# Mutating a minibinder against a Paenibacillus AP2 domain-containing protein

The target is an AP2 domain-containing protein from Paenibacillus.

Target sequence: MIRNKYEVLGDTTIIHVEKRNGEKFEVLIDTEDLELLDQLNMLVSVQWHRGTEDYYARMTKYISKAEGGPSYQILMLHRLIMDAQDNEEVDHKDHNTLDNRKRNLRKTLKIENCKNRSGKNSNNKTGYRNVCWIEKDKRYIVQLQVNGKNTRLGSFKDVHEAGRFADEMRKKYYGEFSGKN

Starting minibinder: VNFYDYYSYYTELAAEYLSYYVDNGEITEDEAILIFDDVYEEYGDDYEADEGQFNEFFDYLIQ

Modelled complex:
């Protein structure tokens, strides 16, 4: 069952979200999608995304130690509703990023992807291990496997700052024998 | 359905800290989720602070 307060208004359902600072938001979905959310037993929250400068609705699930955690699993609401695969993006047609009714959503192929390629081959434009360029965000990201999970550790506008950070993170998580880029 | 599980070192550290508060009954799972979301918003995409700054931020949130 969804844990937010909500209001069913015919074919539209309004999900009420309050941030810890008291700021309140209304997230719209098609009422038919409420059952999908109820099956996931997740809390809907609203998060500011610096790259697009918009609020997005997301769902977060706590994974306890008994279930293989502790960790948090995150779903973007619009991606869940549209059943987006890893190679797909979902956009909001009218720029109201809290209106997640299917008529306001469009699914397209994701043209931007960080490829994990070894070394300094022709496809690794950054020149640094664990650093890749995200064209959509115009930033370099640093990722490592942490506890078996691909973990994004930071993002940077400058590739050399990202490279230094990646070196530091490899030392921190993998020790002094991490190798250098 | 594919979960999105990219997050920073500090959001991983927050998840570990929050598990103790939830397991001890000091906060609910929903409260922990809201705190985690605040950490993710501040630290999820950027490496701009040292661990001392993060610990101060987290301590403020958990109050």
């Amino acid at each position: 069952m969804i844990r937010n307060k909500y209001e069913v208004l015919g074919d539209t359902t309004i999900i009420h979200v309050e941030k810890r600072n008291g700021e309140k938001f209304e997230v719209l979905i098609d009422t038919e999608d409420l059952e999908l959310l109820d099956q996931l037993n997740m809390l809907v929250s609203v998060q500011w995304h610096r790259g697009t400068e918009d609020y997005y609705a997301r769902m977060t699930k706590y994974i306890s130690k008994a279930e293989g955690g502790p960790s948090y699993q995150i779903l973007m609401l619009h991606r869940l509703i549209m059943d987006a695969q890893d190679n797909e993006e979902v956009d909001h047609k009218d720029h109201n990023t809290l209106d997640n009714r299917k008529r306001n959503l469009r699914k397209t192929l994701k043209i931007e992807n960080c490829k994990n390629r070894s070394g300094k081959n022709s496809n690794n434009k950054t020149g640094y291990r664990n650093v890749c360029w995200i064209e959509k965000d115009k930033r370099y990201i640093v990722q490592l496997q942490v506890n078996g999970k691909n973990t994004r550790l930071g993002s940077f506008k400058d590739v050399h700052e990202a490279g230094r950070f990646a070196d530091e993170m490899r030392k921190k998580y993998y020790g002094e024998f991490s190798g250098k880029n | 359905v594919n979960f999105y599980d990219y997050y920073s070192y500090y959001t991983e550290l927050a998840a570990e800290y929050l598990s103790y508060y939830v397991d001890n009954g000091e906060i609910t799972e929903d409260e922990a989720i809201l705190i985690f979301d605040d950490v993710y918003e501040e630290y999820g995409d950027d490496y701009e602070a040292d661990e001392g700054q993060f610990n101060e931020f987290f301590d403020y949130l958990i109050q």

All structures and binding changes here are computed rather than measured, and reflect how a prediction rates each variant's interface.

## 1. Y4F/Y6D/S19V/F36Y

Binder Tyr4 makes a main-chain hydrogen bond with target Ile74, while Tyr6, Ser19 and Phe36 rest on target Arg152, Pro70 and Tyr72, respectively. As far as predicted binding goes, the mutant is neutral, so the starting sequence remains the working design. The pose is too uncertain to interpret, although a main-chain bond should not need the Tyr4 hydroxyl.

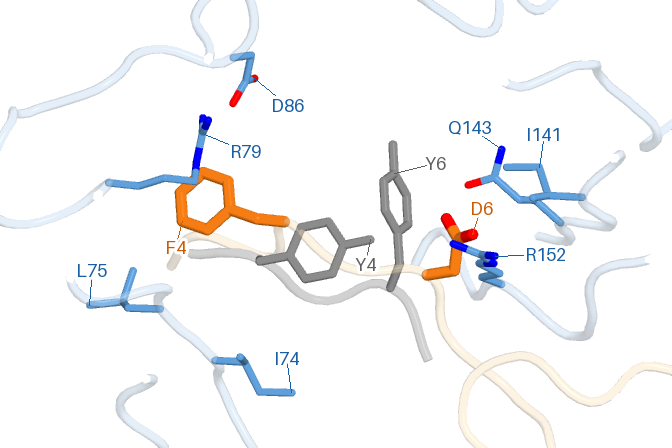
Y6D and Y4F on the earlier pose, with target Ile74 and Arg152; old side chains are gray, new ones orange and target residues blue. Only one of the repeated predictions is pictured each time, with dashes for its possible hydrogen bonds; the text follows the consensus of the predictions, so the two can differ.

## 2. Y9R/E16M/S19Y/D45Y

In the binder's first helix, Tyr9 has no steady partner, Glu16 grazes target Pro70 and Ser19 sits against it. Loop residue Asp45 brushes target Arg152 and Ser155. Under these mutations, modelled affinity hardly moves. In a shifted pose, Tyr19 meets target Lys65 and Pro70, and Tyr45 hydrogen-bonds to target His49. Losses elsewhere, including the salt bridge from Glu42 to target Arg50, may cancel those gains.

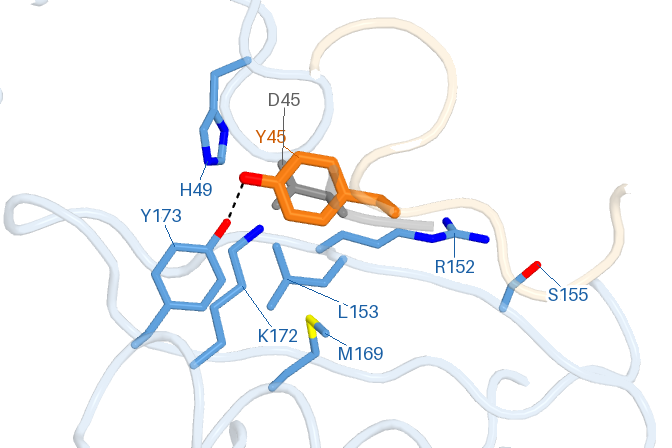
D45Y with target His49, Arg152 and Ser155.

## 3. Y7F/E12D/I33W/Y47K

Ile33, in the binder's second helix, nestles among target Leu43, Thr60 and Tyr72. Tyr47 leans on target Phe156, Tyr7 only skims the surface, and Glu12 has no regular contact. On a quick pass, the prediction is that this set hurts binding. No reliable pose emerges, but tryptophan may be too bulky for the space isoleucine fills.

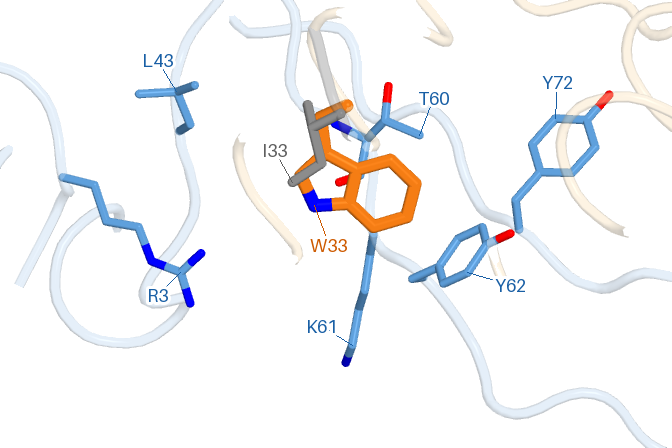
I33W with target Leu43, Thr60, Tyr62 and Tyr72.

## 4. F3D/Y6F/D38N/Y47R

Binder Phe3 lies against target Met42, Gln73 and Leu75, and Asp38 forms a salt bridge with target Arg20. Tyr6 and Tyr47 contact target Arg152 and Phe156. Predicted affinity is diminished versus the working design. The geometry is uncertain; putting a charge beside greasy side chains and neutralizing a salt-bridge partner are both plausible costs.

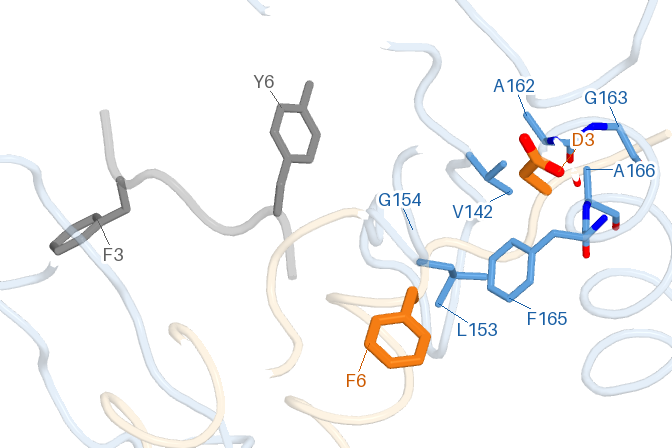
F3D and Y6F laid onto the earlier pose, with target Val142, Leu153 and Phe165.

## 5. F3S/D23W

Binder Phe3 gives up the ring that touches target Met42 and Leu75, and Asp23, at the edge of target Tyr62, becomes tryptophan. Introducing the pair keeps the expected affinity. Without a dependable pose, we cannot tell whether the ring is dispensable or the tryptophan compensates.

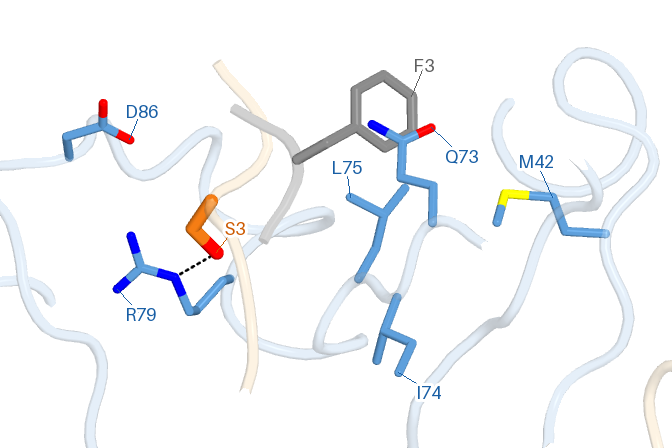
F3S with target Met42, Gln73 and Leu75.

## 6. Y7D/A15Y/D23L/D37N

Asp37, in the binder's second helix, hydrogen-bonds to target Ser45 and Thr60 and pairs with target Arg58. Ala15 sits against target Tyr72, while Tyr7 and Asp23 are peripheral. For binding, the combination is predicted to be detrimental. The binder cannot be placed reliably, but asparagine lacks the charge that suits the arginine, and tyrosine at 15 could add crowding.

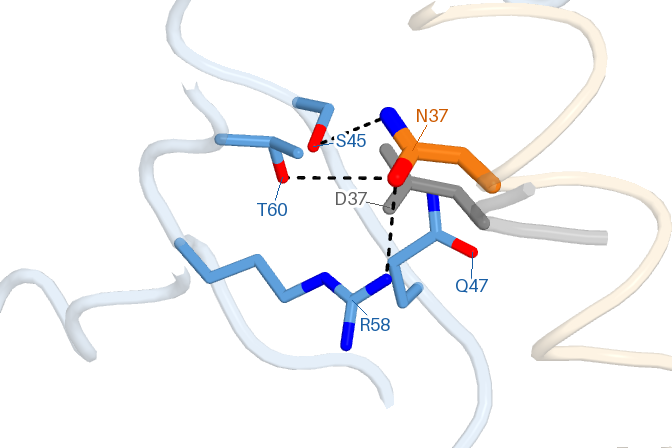
D37N with target Ser45, Gln47, Arg58 and Thr60.

## 7. D30L/E42A

These second-helix acids both form salt bridges, Asp30 with target Arg3 and Glu42 with target Arg50; Asp30 also touches target Leu43. Under D30L/E42A, computed affinity stays about level. Leu30 still lies along target Arg3, and Ala42 scarcely reaches target Arg50. Neither bridge seems essential, though new contacts from binder Asn2 to target Ala84 and binder Tyr7 to target Thr151 may compensate.

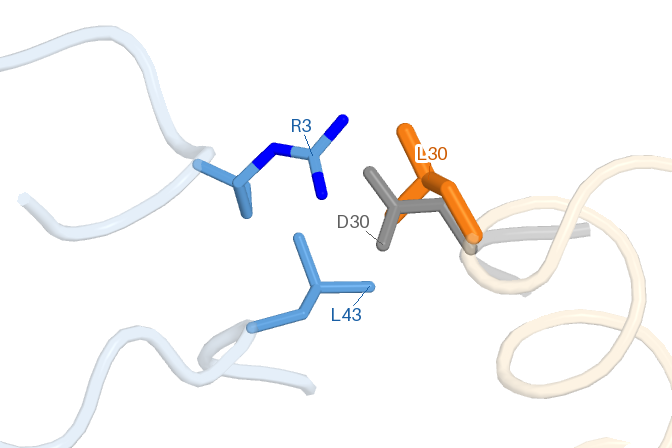
D30L with target Arg3 and Leu43.

## 8. D46N/Y47D

In the loop after the binder's second helix, Asp46 brushes target Arg50 and Arg139, and Tyr47 rests on target Phe156. At a glance, this mutant seems binding-neutral in the prediction. The pose shifts and neither new residue keeps a partner, suggesting that the aromatic contact contributes little.

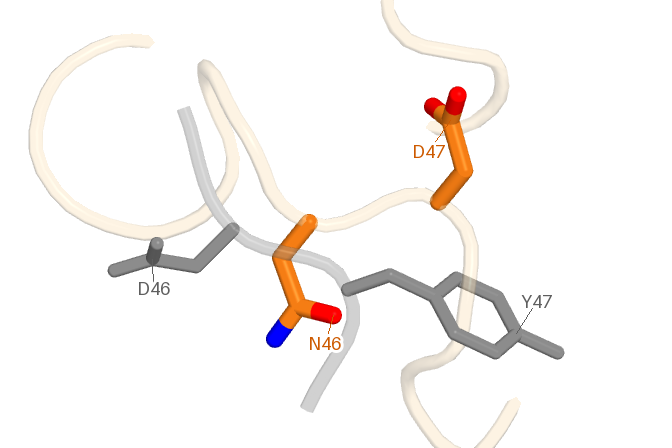
Y47D and D46N, with the old binder laid onto the new pose and no target residue near enough to draw.

## 9. A15I/E29R/D38L/L61F

Binder Ala15 and Glu29 touch target Tyr72 and Tyr62, respectively. Asp38 and Leu61 both engage target Arg20, by a salt bridge and a backbone hydrogen bond. Modelled affinity falls below that of the working design. There is no trustworthy pose, but mutant 4 also removes the Asp38 charge and also loses ground, so that bridge may matter.

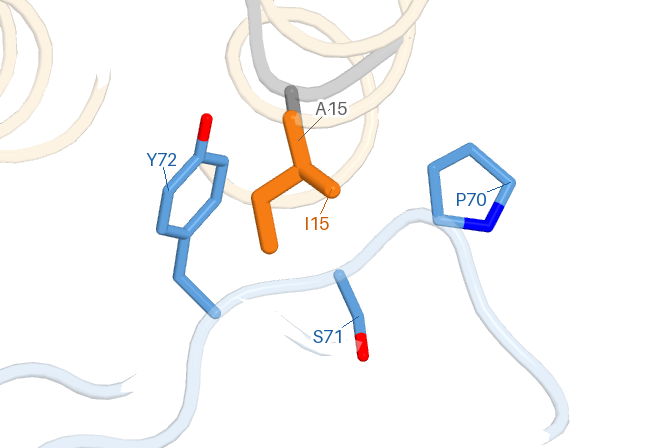
A15I on the earlier pose, with target Pro70, Ser71 and Tyr72.

## 10. Y9F/A15M

Both positions belong to the binder's first helix, where Tyr9 has no lasting contact and Ala15 meets target Tyr72. Introducing Y9F/A15M preserves predicted affinity. The pose is unresolved, but position 15 apparently accepts a longer, flexible side chain, so size there is not enough to explain mutants 6 and 9.

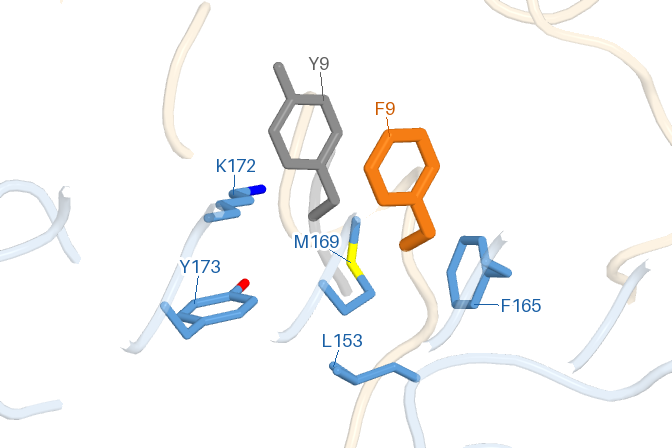
Y9F with target Leu153, Phe165 and Met169.

## 11. Y7L/E16R/Y40E/D45N

Binder Tyr40 lies across target Gln47, Arg58 and Ile74; the other three residues make only glancing contacts. Where binding is concerned, the set is computed to be neutral. The pose shifts, and Glu40 keeps target Gln47 while forming a salt bridge with target Arg58, perhaps trading packing for charge pairing. The other new side chains have no steady partners, and the binder's N-terminus loses some contacts.

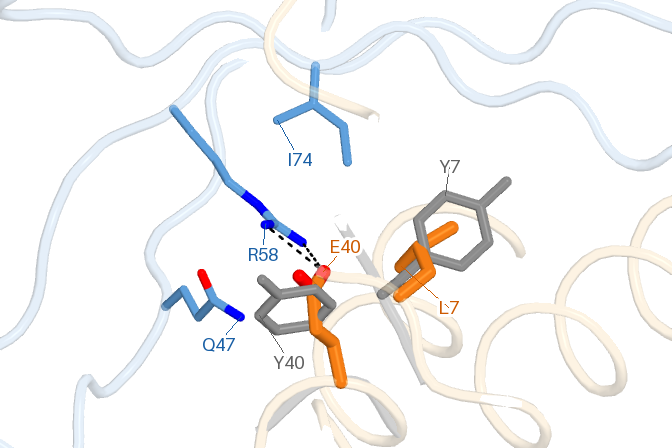
Y40E and Y7L with target Gln47, Arg58 and Ile74, the old binder laid onto the new pose.

## 12. N2D/E41D/D46Y/Y47D

Binder Asn2 hydrogen-bonds to target Asp86. Glu41 pairs with target Lys19, touches target Gln47 and Trp48, and bonds to the latter's backbone. Asp46 is marginal, and Tyr47 contacts target Phe156. Under these mutations, expected affinity is essentially unchanged. Placing Asp2 near a target acid looks unfavorable, and the uncertain pose does not explain the tolerance.

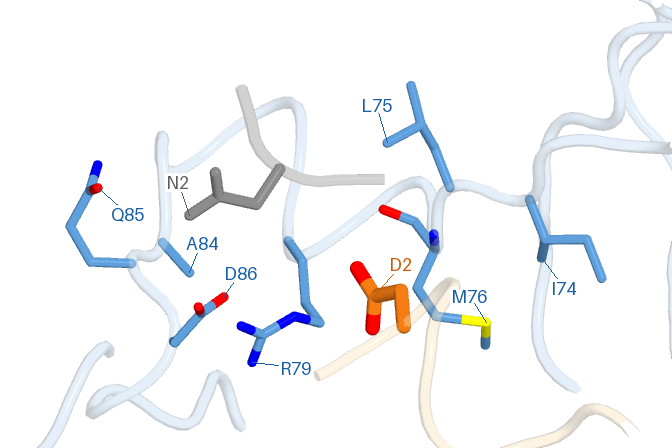
N2D on the earlier pose, with target Arg79, Ala84 and Asp86.

## 13. Y9F/I33K/F36P/D37K

Apart from the unengaged Tyr9, these residues line the binder's second helix. Ile33 and Phe36 share target Tyr72, and Asp37 engages target Ser45, Thr60 and Arg58. A first look at the prediction suggests harm to binding. No pose is dependable, but there are several suspects: proline disrupts helices, Lys33 charges a hydrophobic position, and Lys37 could repel the arginine.

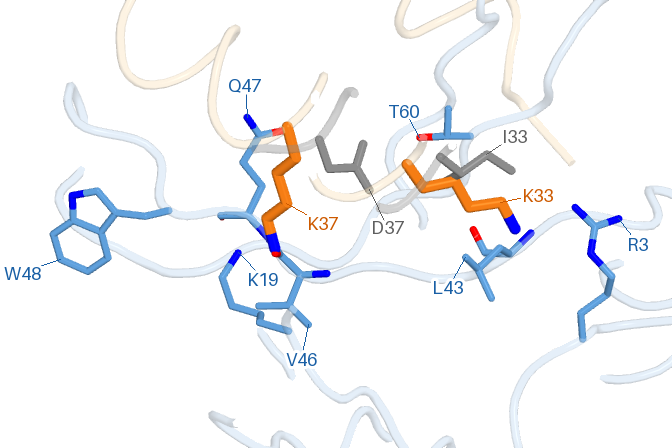
I33K and D37K on the earlier pose, with target Leu43, Gln47 and Thr60.

## 14. Y6Q/Y20E/E42D/Y47M

Binder Tyr6 and Tyr47 rest on target Arg152 and Phe156, Tyr20 grazes target Lys65, and Glu42 pairs with target Arg50. Predicted affinity is retained from the working design, which is still the starting sequence. Gln6 just reaches target Arg152 and the other three disengage, which argues that these contacts are secondary.

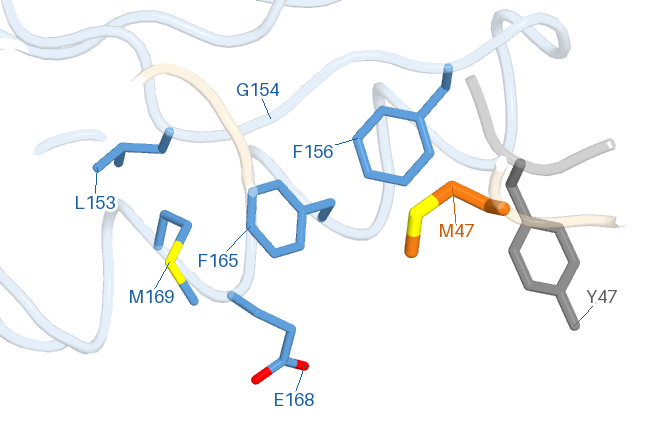
Y47M with target Leu153, Phe156 and Phe165.

## 15. S19H/A32S

Ser19, in the binder's first helix, touches target Pro70, and Ala32, in the second, only just reaches target Tyr72. Introducing S19H/A32S raises predicted affinity greatly, and this mutant becomes the working design.

In a shifted pose, His19 fits among target Tyr62, Pro70, Ser71 and Tyr72 and hydrogen-bonds to the backbone of target Ile63 and Ser71. Ser32 hydrogen-bonds to target Tyr72. Binder Phe36 and Asp37 gain contacts with target Thr60 and Gln47, while some packing elsewhere is lost. The imidazole probably suits this site because it combines a flat packing surface with polar nitrogens; tyrosine here, in mutant 2, makes no such backbone bonds. Neither mutation is tested alone, so the credit belongs to the pair.

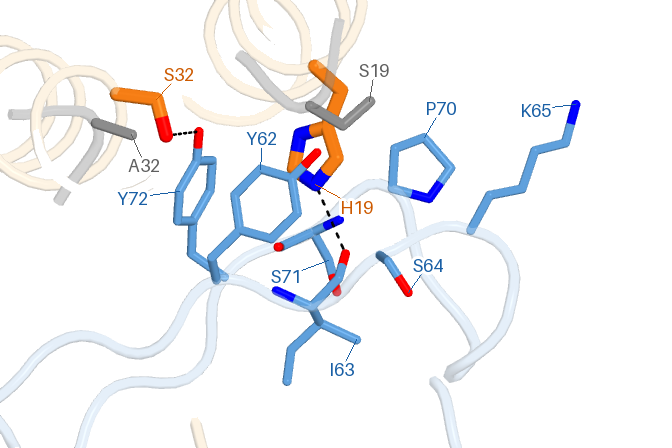
S19H and A32S with target Tyr62, Ile63, Pro70, Ser71 and Tyr72.

## 16. D5S/Y6P/Y7D/E51L

In the new working design's N-terminal loop, Asp5 lies against target Arg152, and Tyr6 and Tyr7 brush target Arg152 and Leu153. Glu51, in the third helix, has no steady partner. As far as modelled binding goes, the set is beneficial, and all four mutations join the working design.

Pro6 now sits on target Ile74, and Ser5 grazes target Tyr72 and Gln73; Asp7 and Leu51 are unengaged. Some contacts go, including the bond from His19 to target Ser71. Proline may stiffen the loop beside the main-chain bond of binder Tyr4, although its contribution is not isolated.

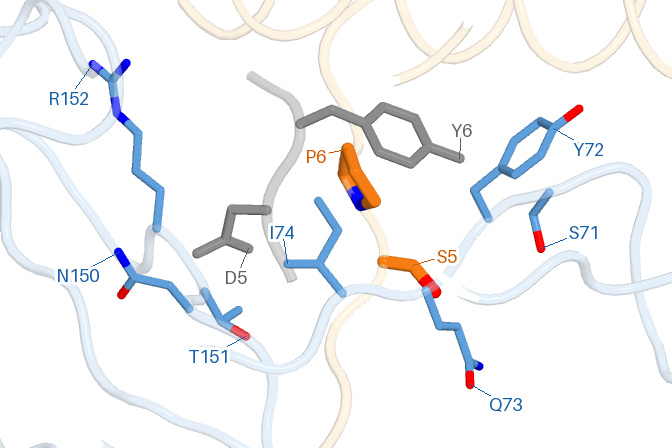
Y6P and D5S with target Tyr72, Gln73, Ile74 and Arg152.

## 17. L34M/F36R/E42K/L61F

Binder Leu34 and the Leu61 backbone contact target Arg20, Phe36 rests on target Tyr72, and Glu42 holds target Arg50 by a salt bridge and a backbone bond. Under these mutations, predicted affinity moves sharply downward, and the working design stands.

Arg36 still touches target Tyr72 but comes close to target Arg58, and Lys42 keeps only the backbone bond. Met34 and Phe61 preserve their predecessors' contacts, while the pose shifts and the binder's N-terminus loses several. Positive charge facing a basic surface is the likeliest cause.

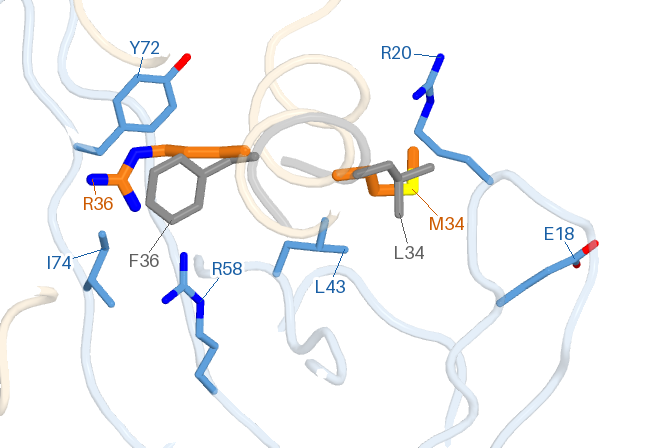
F36R and L34M with target Arg20, Arg58 and Tyr72, the old binder laid onto the new pose.

## What the target wants

The best design is mutant 16, which carries D5S/Y6P/Y7D/S19H/A32S/E51L. It has a confidently modelled interface and is predicted to bind far better than the start.

Final sequence: VNFYSPDSYYTELAAEYLHYYVDNGEITEDESILIFDDVYEEYGDDYEADLGQFNEFFDYLIQ

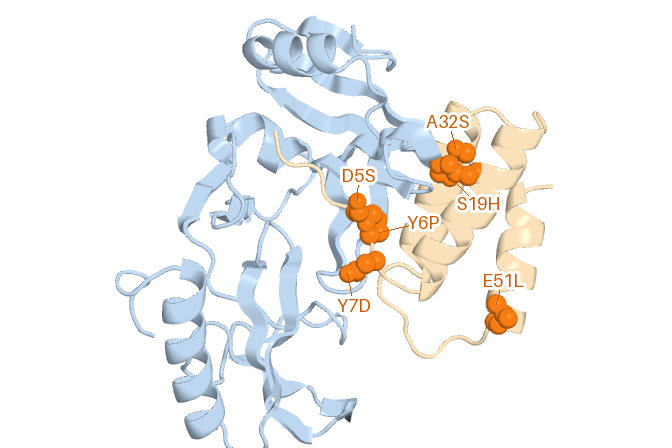
The final complex, with the target pale blue, the binder pale orange and side chains that differ from the start as orange spheres.

The predictions favor a binder that surrounds target Tyr72. Binder Ala15, Leu18, Ile33 and Phe36 supply hydrophobic packing, while histidine at 19 and serine at 32 add hydrogen bonds and together give the largest gain. At target Ile74, they favor a loop that offers a main-chain bond from position 4 and, in the best design, a proline at 6.

They also favor acids along the second helix: Asp37 facing target Arg58, Asp38 facing target Arg20, and Glu41 facing target Lys19, although aspartate is tolerated at 41. The salt bridges from binder positions 30 and 42 and the aromatic rings at 40 and 47 appear replaceable.

The changes to avoid are loss of charge at binder positions 37 or 38, a very bulky or charged residue at 33, proline at 36, and basic residues at 36, 42 or 47. Each occurs only alongside other mutations, so these warnings are inferences, but together they point to an intact helix that presents hydrophobic groups to the target's tyrosines and acids to its basic side chains.